# A minibinder against Rhodobacterales succinate dehydrogenase

An arginine flanked by leucines and alanines marks this helical site on succinate dehydrogenase from Rhodobacterales, offering a positive charge beside a nonpolar surface. The binder is a helical miniprotein of 76 residues. All structures and binding outcomes here are computed, not measured.

Target sequence: MIRGSLFVVTFFVCACEDTTTVANSLANRSATAAVSEVLVLYVPEVSKPAVTNTADCIVKNSDLWELRRFAGDAVTGIDQATVALTTTVMERTETQTCINTTAESISAG

Starting binder: MKKLTIEEFGKLVVDFLFEQEVEAVKEALKESGMTKEEAYELLDKFVEKLRSKGLSPEDLKALKEIFAEIIEEAFQ

Co-folded model of the target and the binder:
């Protein structure tokens, strides 16, 4: 049955979109890994159960430059700049709102 | 010729994740002087590094598949 569902979208965009989706997911997960490591090692104020949620909120509220730095630090290793960047993004109002909103959901259990 | 370190390869991976510039990665691999086998070894080492950082087996498999294709194209 190729009659109505033929070729309308046969140009290369579909192949790029699959790679883009995977690439974006990997970028975010790599950044989250770096941020999580910073929180565990250098931000003791964040309890161990809250690390994943806090890291997710930090990554969600990072701009592209910051995400790129975090993802690169997951590869090359965490340094003083990683810690400073994590702290900077964490202190943003939108990040704190994310942390507090999600923490309320988690602690309801 | 100088071979990429795992840190330099990791930066290529990160840049690809954000820019998806396949040709840039292929050119970096070609200019590195590495063989195809060395590029695969470097990819495996990088994947193991990310596994220790907690990336899922599914994420690691996806990364290996994308970069295996890029390596094959670079060394044709």
């Amino acid at each position: 049955m190729i009659r109505g569902s033929l070729f309308v979208v046969t140009f290369f965009v579909c192949a790029c979109e699959d790679t883009t989706t995977v690439a974006n997911s990997l970028a975010n997960r790599s950044a989250t890994a770096a941020v999580s490591e910073v929180l565990v090692l250098y931000v003791p104020e964040v309890s161990k159960p809250a690390v994943t949620n806090t890291a997710d909120c930090i990554v969600k509220n990072s701009d592209l430059w910051e995400l790129r730095r975090f993802a690169g630090d997951a590869v090359t290793g965490i340094d003083q700049a990683t810690v400073a960047l994590t702290t900077t993004v964490m202190e943003r109002t939108e990040t704190q709102t994310c942390i507090n909103t999600t923490a309320e959901s988690i602690s309801a259990g | 010729m100088k071979k990429l370190t795992i840190e330099e390869f990791g930066k290529l991976v990160v840049d690809f994740l954000f820019e998806q510039e396949v040709e840039a990665v292929k050119e970096a691999l070609k200019e590195s002087g590495m063989t195809k086998e060395e590029a695969y070894e470097l990819l495996d080492k990088f994947v193991e590094k990310l596994r220790s950082k907690g990336l899922s087996p599914e994420d690691l498999k996806a990364l290996k598949e994308i970069f295996a294709e890029i390596i094959e194209e670079a060394f044709q």

Each mutant is built on the incumbent, the best design so far, and compared with it. Substitutions always belong to the binder.

## The Arg29 flank and the Val75 patch

The first mutant is I6L/V14A/L55I/D59E. Val14 rests on target Ala71 and Gly72, Asp59 lies against target Leu26 and forms a salt bridge with Arg29, and Ile6 and Leu55 only graze the target. It would seem that the set leaves predicted affinity far lower. No reliable pose emerges. Shrinking Val14 or lengthening Asp59 could spoil the fit, but the effects cannot be separated.

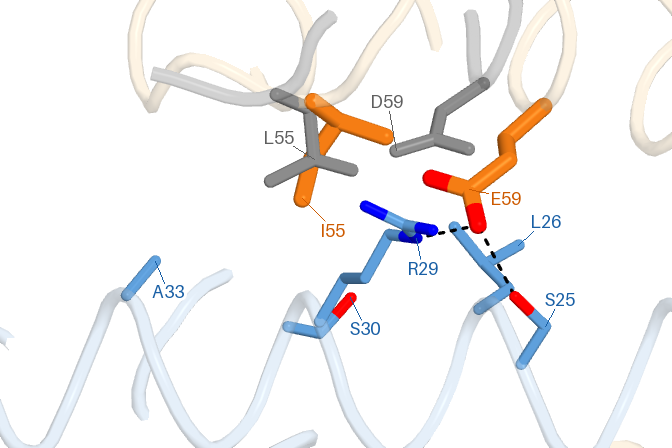
D59E and L55I near target Leu26, Arg29 and Ser30, with old side chains in gray, new ones in orange and target residues in blue. Each close-up shows one of several predicted models, with close polar atoms joined by dashes; the description keeps to bonds found in a majority of the models.

In E7D/K11L/Q20H/L50F, Glu7 starts against target Thr76, Lys11 brushes Val75 and Thr76, Gln20 touches Ala23 and hydrogen-bonds to Thr20, and Leu50 has no lasting contact. When these substitutions are introduced, predicted binding improves greatly, and the mutant becomes the incumbent. Asp7 stays on target Thr76, Leu11 covers Gly72, Val75 and Thr76, and Phe50 reaches Ser30, Ala74 and Val75. His20 lies on target Thr20 and hydrogen-bonds to Asn24. Burying more nonpolar surface is a plausible explanation, though no single substitution can be credited.

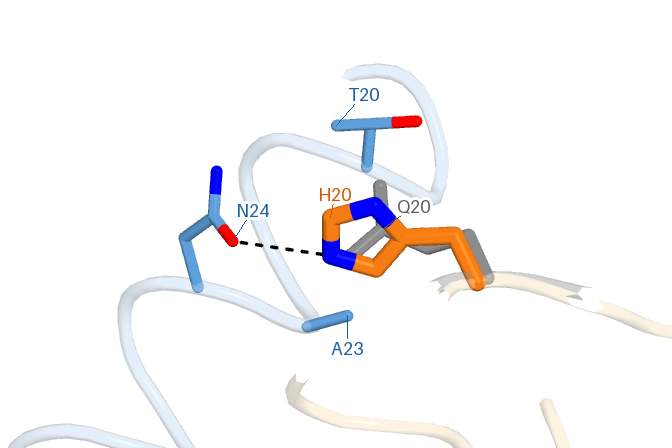
Q20H beside target Thr20, Ala23 and Asn24.

K53A shortens a helix 3 lysine that forms a salt bridge with target Glu37. The variant shows poorer predicted binding. Ala53 only skims target Ala33, and binder Lys49 loses its hydrogen bond to the backbone of target Val75. In this background, nothing seems to make up for the lost polar contacts.

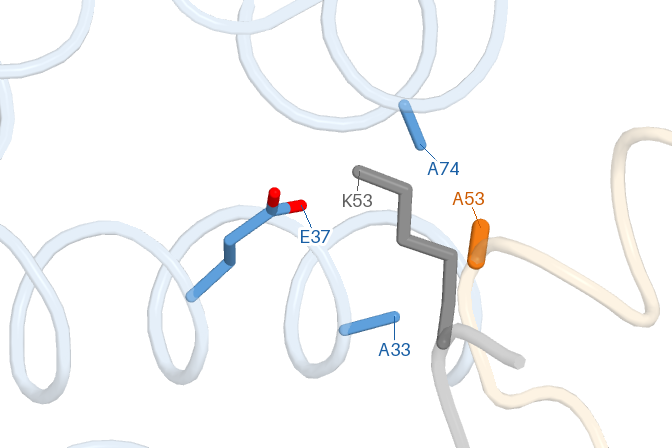
K53A with target Ala33, Glu37 and Ala74.

M1G/D7E/L11K/H20G alters the non-contacting Met1, Asp7 on target Thr76, Leu11 on the Val75 patch, and His20 at Thr20 and Asn24. Introduced into the incumbent, it produces a large predicted loss in binding. Glu7 and Lys11 rest only on target Thr76, and neither glycine holds a contact. Binder Lys49 loses its backbone hydrogen bond and Phe50 leaves target Ala74, although binder Leu55 gains Arg29. Weaker nonpolar coverage and the missing histidine probably both contribute.

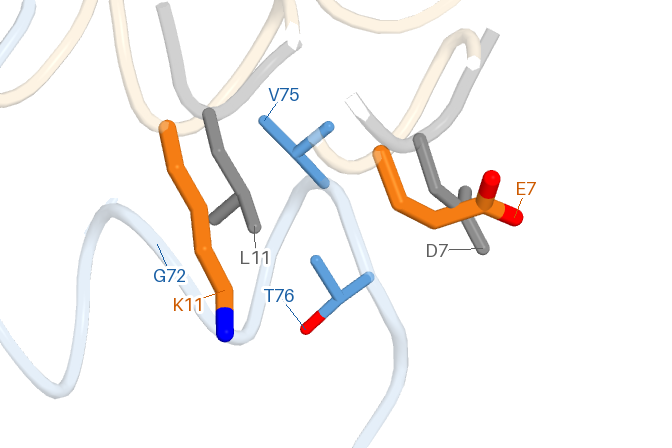
L11K and D7E near target Gly72, Val75 and Thr76.

## The surface around Arg68

Binder Phe18 sits among target Ala27, Leu64, Leu67, Arg68 and Ala71. D15E/F18L/K53M/I66R replaces it, along with Asp15 (paired with target Arg68), Lys53 (paired with Glu37) and Ile66 (on Thr19 and Val22). It would seem that the combination leaves modelled affinity much lower. The complex cannot be placed with confidence. Leucine may underfill the phenylalanine's pocket, and arginine is an awkward substitute in a largely nonpolar contact.

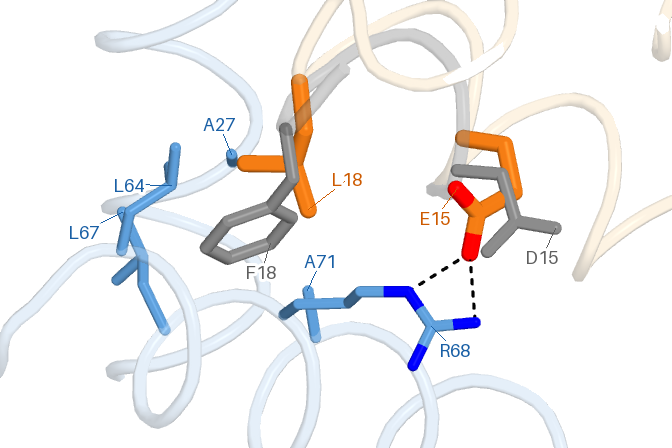
F18L and D15E with target Ala27, Leu64, Leu67, Arg68 and Ala71.

F18H/E19K/F50Y/K53P changes the same phenylalanine, Glu19 in its salt bridge with target Arg68, Phe50 on Ser30, Ala74 and Val75, and Lys53 opposite Glu37. When it is introduced, predicted binding declines sharply, again without a dependable pose. Possible causes include more polar rings at nonpolar contacts, a positive charge facing the target arginine, and a proline in helix 3.

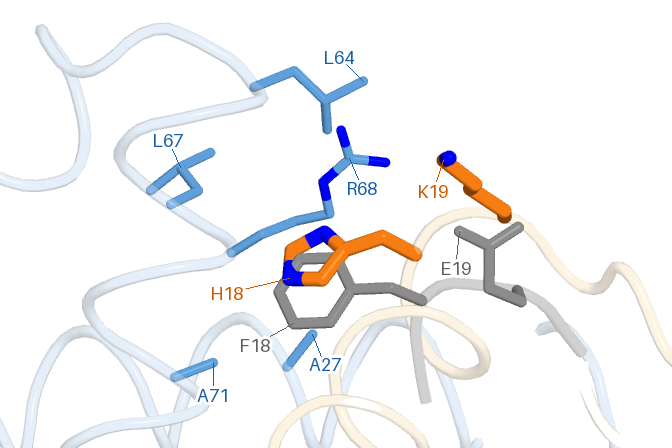
F18H and E19K around target Leu64, Leu67 and Arg68.

D7L/D15E/L17I/E69Q replaces Asp7 on target Thr76, Asp15 at Arg68, Leu17 on Ala23, Leu26 and Ala27, and Glu69, which has no stable contact. The variant shows far poorer predicted binding. Ile17 keeps the same partners, Leu7 shifts to target Val75, and Gln69 grazes Phe12 and Ala15. Glu15 hardly meets target Arg68, suggesting that side-chain length matters as well as charge. Binder His20 loses its hydrogen bond and Phe50 leaves target Ala74. New contacts from binder Leu55 to Arg29 and Asp59 to Ser25 apparently do not compensate.

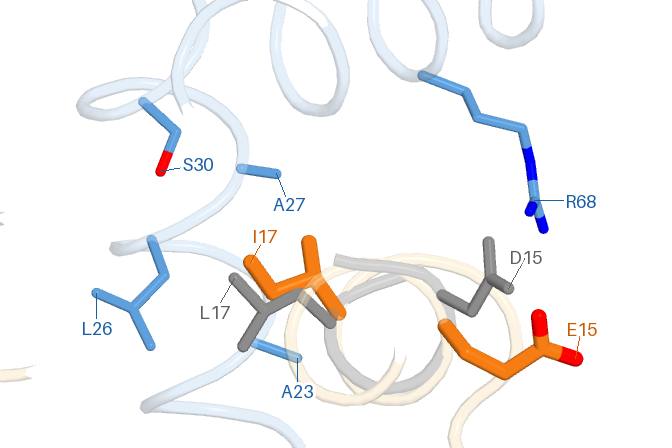
L17I and D15E with target Ala23, Leu26, Ala27 and Arg68.

## Helix 4 against Leu26

D7E/F46M/D59P/E69L involves Asp7 on target Thr76, Phe46 on Val75, Asp59 on Leu26 and Arg29, and the non-contacting Glu69. Introduced into the incumbent, it produces a large loss in computed binding. Glu7 and Met46 keep their predecessors' partners and Leu69 stays clear, but Pro59 retains only target Leu26. Binder Ala62 gains target Val22, while Leu11 slips off Val75 and Phe50 off Ser30 and Ala74. The lost Arg29 salt bridge and thinner packing are the likely costs.

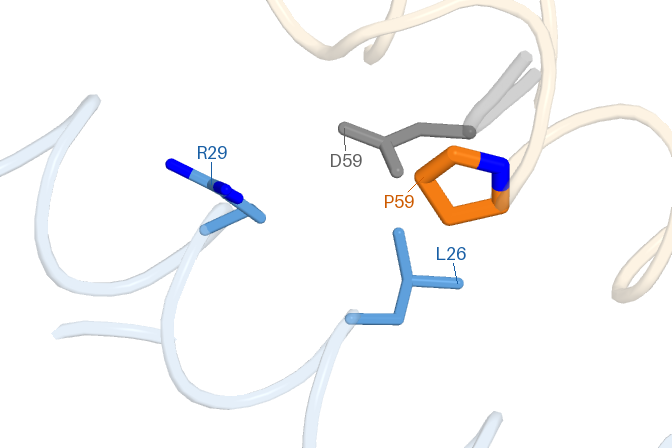
D59P beside target Leu26 and Arg29.

L63K changes only binder Leu63, which lies against target Leu26. It would seem that this leaves predicted affinity far lower. No credible pose is found, presumably because a leucine-to-leucine contact cannot accommodate a charge that needs water or an acidic partner.

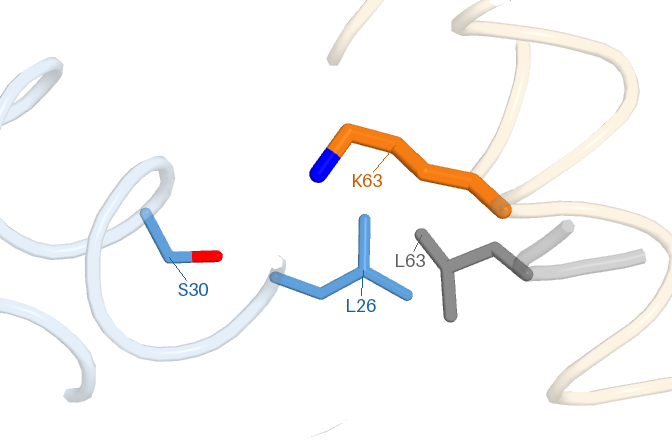
L63K laid onto the earlier design's pose, with target Leu26 and Ser30.

## The Arg68 rim and the binder's outer surface

Binder Glu19 both leans on target Arg68 and forms a salt bridge with it, and E19D shortens it by one carbon. When this substitution is introduced, predicted binding improves, and it is carried forward. Asp19 keeps the salt bridge without the packing. A less flexible side chain may be cheaper to hold in place, but the contacts alone do not explain the gain.

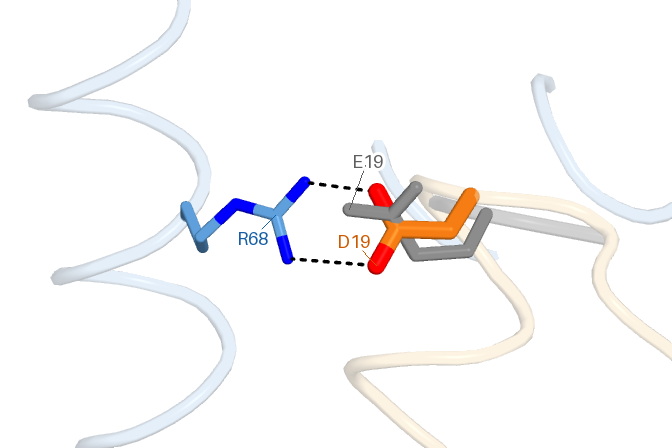
E19D beside target Arg68.

D7H/F18W/H20D/A62V changes Asp7 on target Thr76, Phe18 in its pocket, His20 at Thr20 and Asn24, and Ala62, which brushes Val22 and Leu26. The variant shows much poorer predicted binding and has no trustworthy pose. Tryptophan may be too bulky for the pocket, though the other substitutions could be equally responsible.

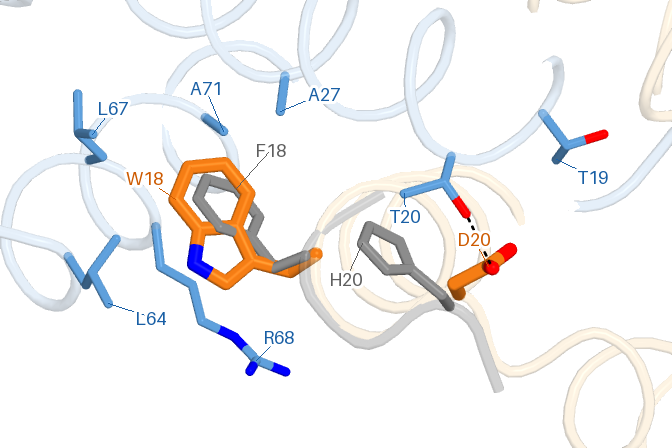
F18W and H20D with target Thr19, Thr20, Leu64, Leu67 and Arg68.

T35S trims a loop threonine that has no lasting contact with the target. Introduced into the incumbent, it produces essentially no change in predicted binding and is not kept. Ser35 also stays out of the interface, which probably explains the indifference.

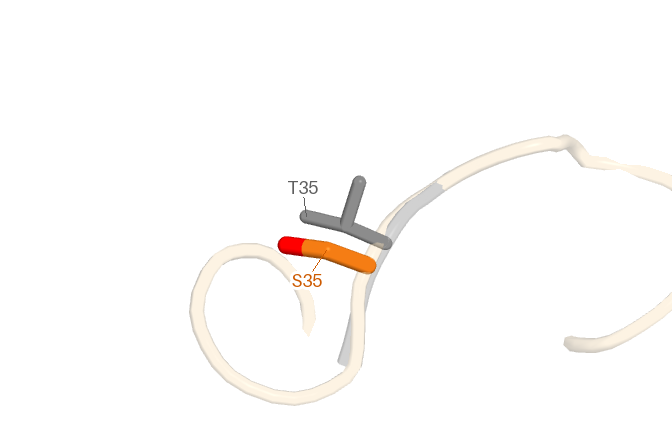
T35S, with no target residue close enough to draw.

D44N neutralizes a helix 3 aspartate, likewise without a steady target partner. It would seem that predicted affinity stays about where it was, so the incumbent stands. Asn44 gains no contact, and this charge appears to matter little.

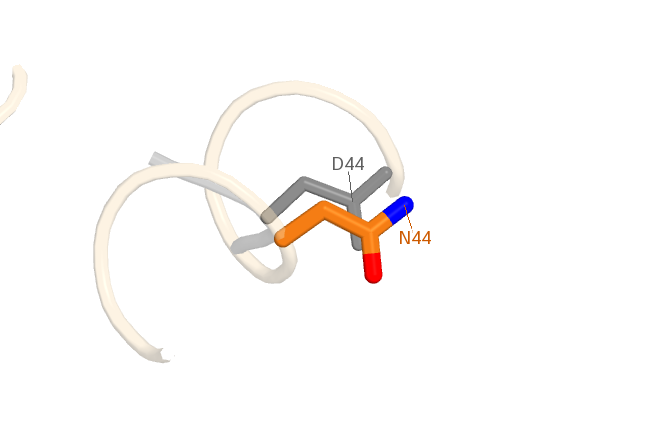
D44N, with no target residue near enough to show.

L17Y/D19Q/F50W/K53T replaces Leu17 on target Ala23, Leu26 and Ala27, Phe50 on Ser30, Ala74 and Val75, and the residues paired with Arg68 and Glu37, Asp19 and Lys53. When the set is introduced, modelled binding declines steeply, and no pose is convincing. The larger rings may crowd the interface, while the neutral side chains cannot form salt bridges.

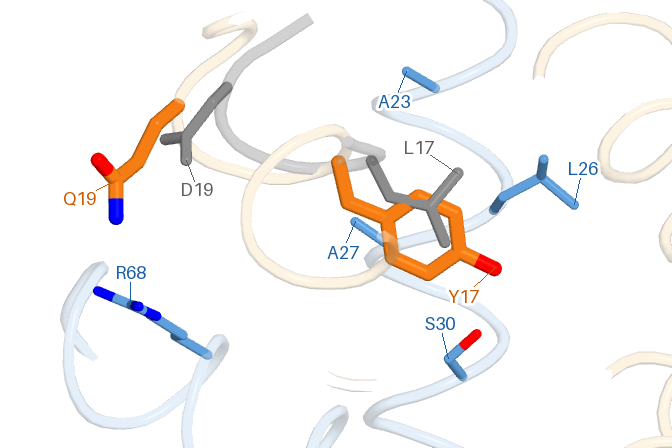
L17Y and D19Q with target Ala23, Leu26, Ala27 and Arg68.

## The Ala74 to Thr76 edge

In I6V/F46V/K49R/K53A, Ile6 starts without a stable contact, Phe46 rests on target Val75, Lys49 hydrogen-bonds to that valine's backbone, and Lys53 pairs with Glu37. The variant shows better predicted binding and becomes the incumbent. Arg49 keeps the hydrogen bond and also lies against target Val75, while Ala53 settles on Ala74. Neither new valine holds a contact, binder Leu11 leaves target Val75, and Phe50 leaves Ala74. K53A alone is unfavorable, so its effect seems to depend on its companions. Arginine may secure the backbone bond that lysine loses in that single mutant, though no variant isolates this.

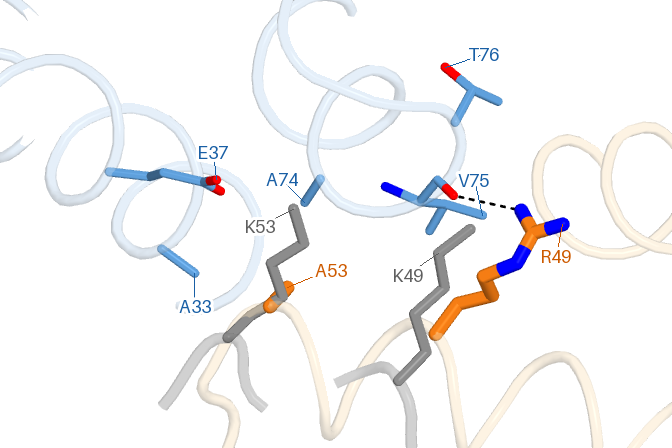
K49R and K53A with target Glu37, Ala74 and Val75.

D7Q/V14L/H20S/R49M alters Asp7 on target Thr76, Val14 on Ala71 and Gly72, His20 at Thr20 and Asn24, and Arg49 at Val75. Introduced into the incumbent, it produces a predicted loss in binding. Leu14 keeps the same partners, but Gln7 and Ser20 only graze the target, and Met49 touches Val75 without a hydrogen bond. Binder Leu11 trades target Gly72 and Thr76 for Val75, Phe16 gains Ala23, and Leu55 replaces Phe50 on Ser30. The missing hydrogen bonds from positions 20 and 49 are a likely cost.

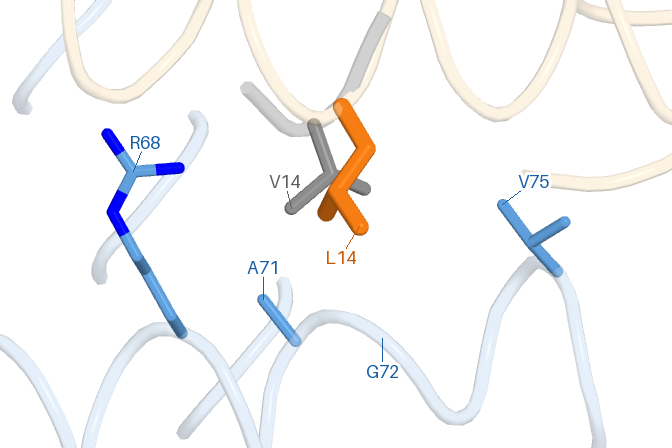
V14L with target Arg68, Ala71, Gly72 and Val75.

## What the target wants

The best design carries I6V/E7D/K11L/E19D/Q20H/F46V/K49R/L50F/K53A. It has a confidently modelled interface and is predicted to bind far better than the starting binder.

Final binder: MKKLTVDEFGLLVVDFLFDHEVEAVKEALKESGMTKEEAYELLDKVVERFRSAGLSPEDLKALKEIFAEIIEEAFQ

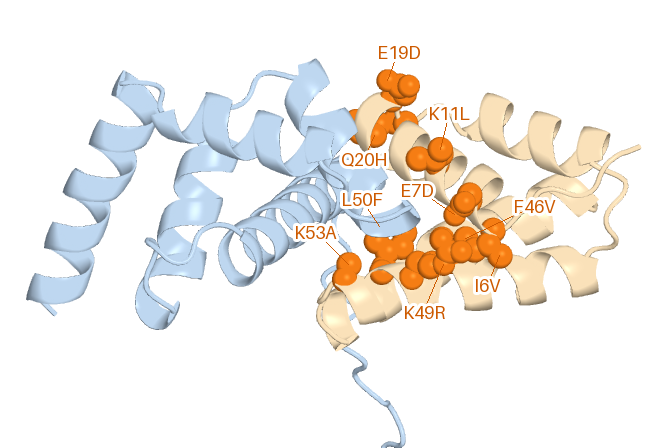
The final complex, with the target in pale blue, the binder in pale orange and side chains that differ from the start as orange spheres.

The predictions favor a nonpolar center with closely fitted side chains. Binder Phe18 occupies the pocket by target Leu64 and Leu67, Leu17 and Leu63 cover Leu26, and Ile66 meets Thr19 and Val22. Binder Leu11, Val14, Phe50 and Ala53 spread over the target's stretch from Ala71 to Thr76, with Asp7 at its end.

Around that center, they favor short acids at binder positions 15 and 19 for target Arg68, and at 59 for Arg29. Hydrogen bonds run from binder His20 to target Asn24 and from Arg49 to the Val75 backbone. Binder positions 35 and 44 tolerate conservative changes.

The clearest thing to avoid is lysine at position 63. Removing Lys53 without accompanying changes is also disfavored. Replacing Phe18, enlarging Leu17 or Phe50, and giving up the acids or hydrogen bonds all accompany predicted losses, but only in combined mutants, so those warnings are less certain.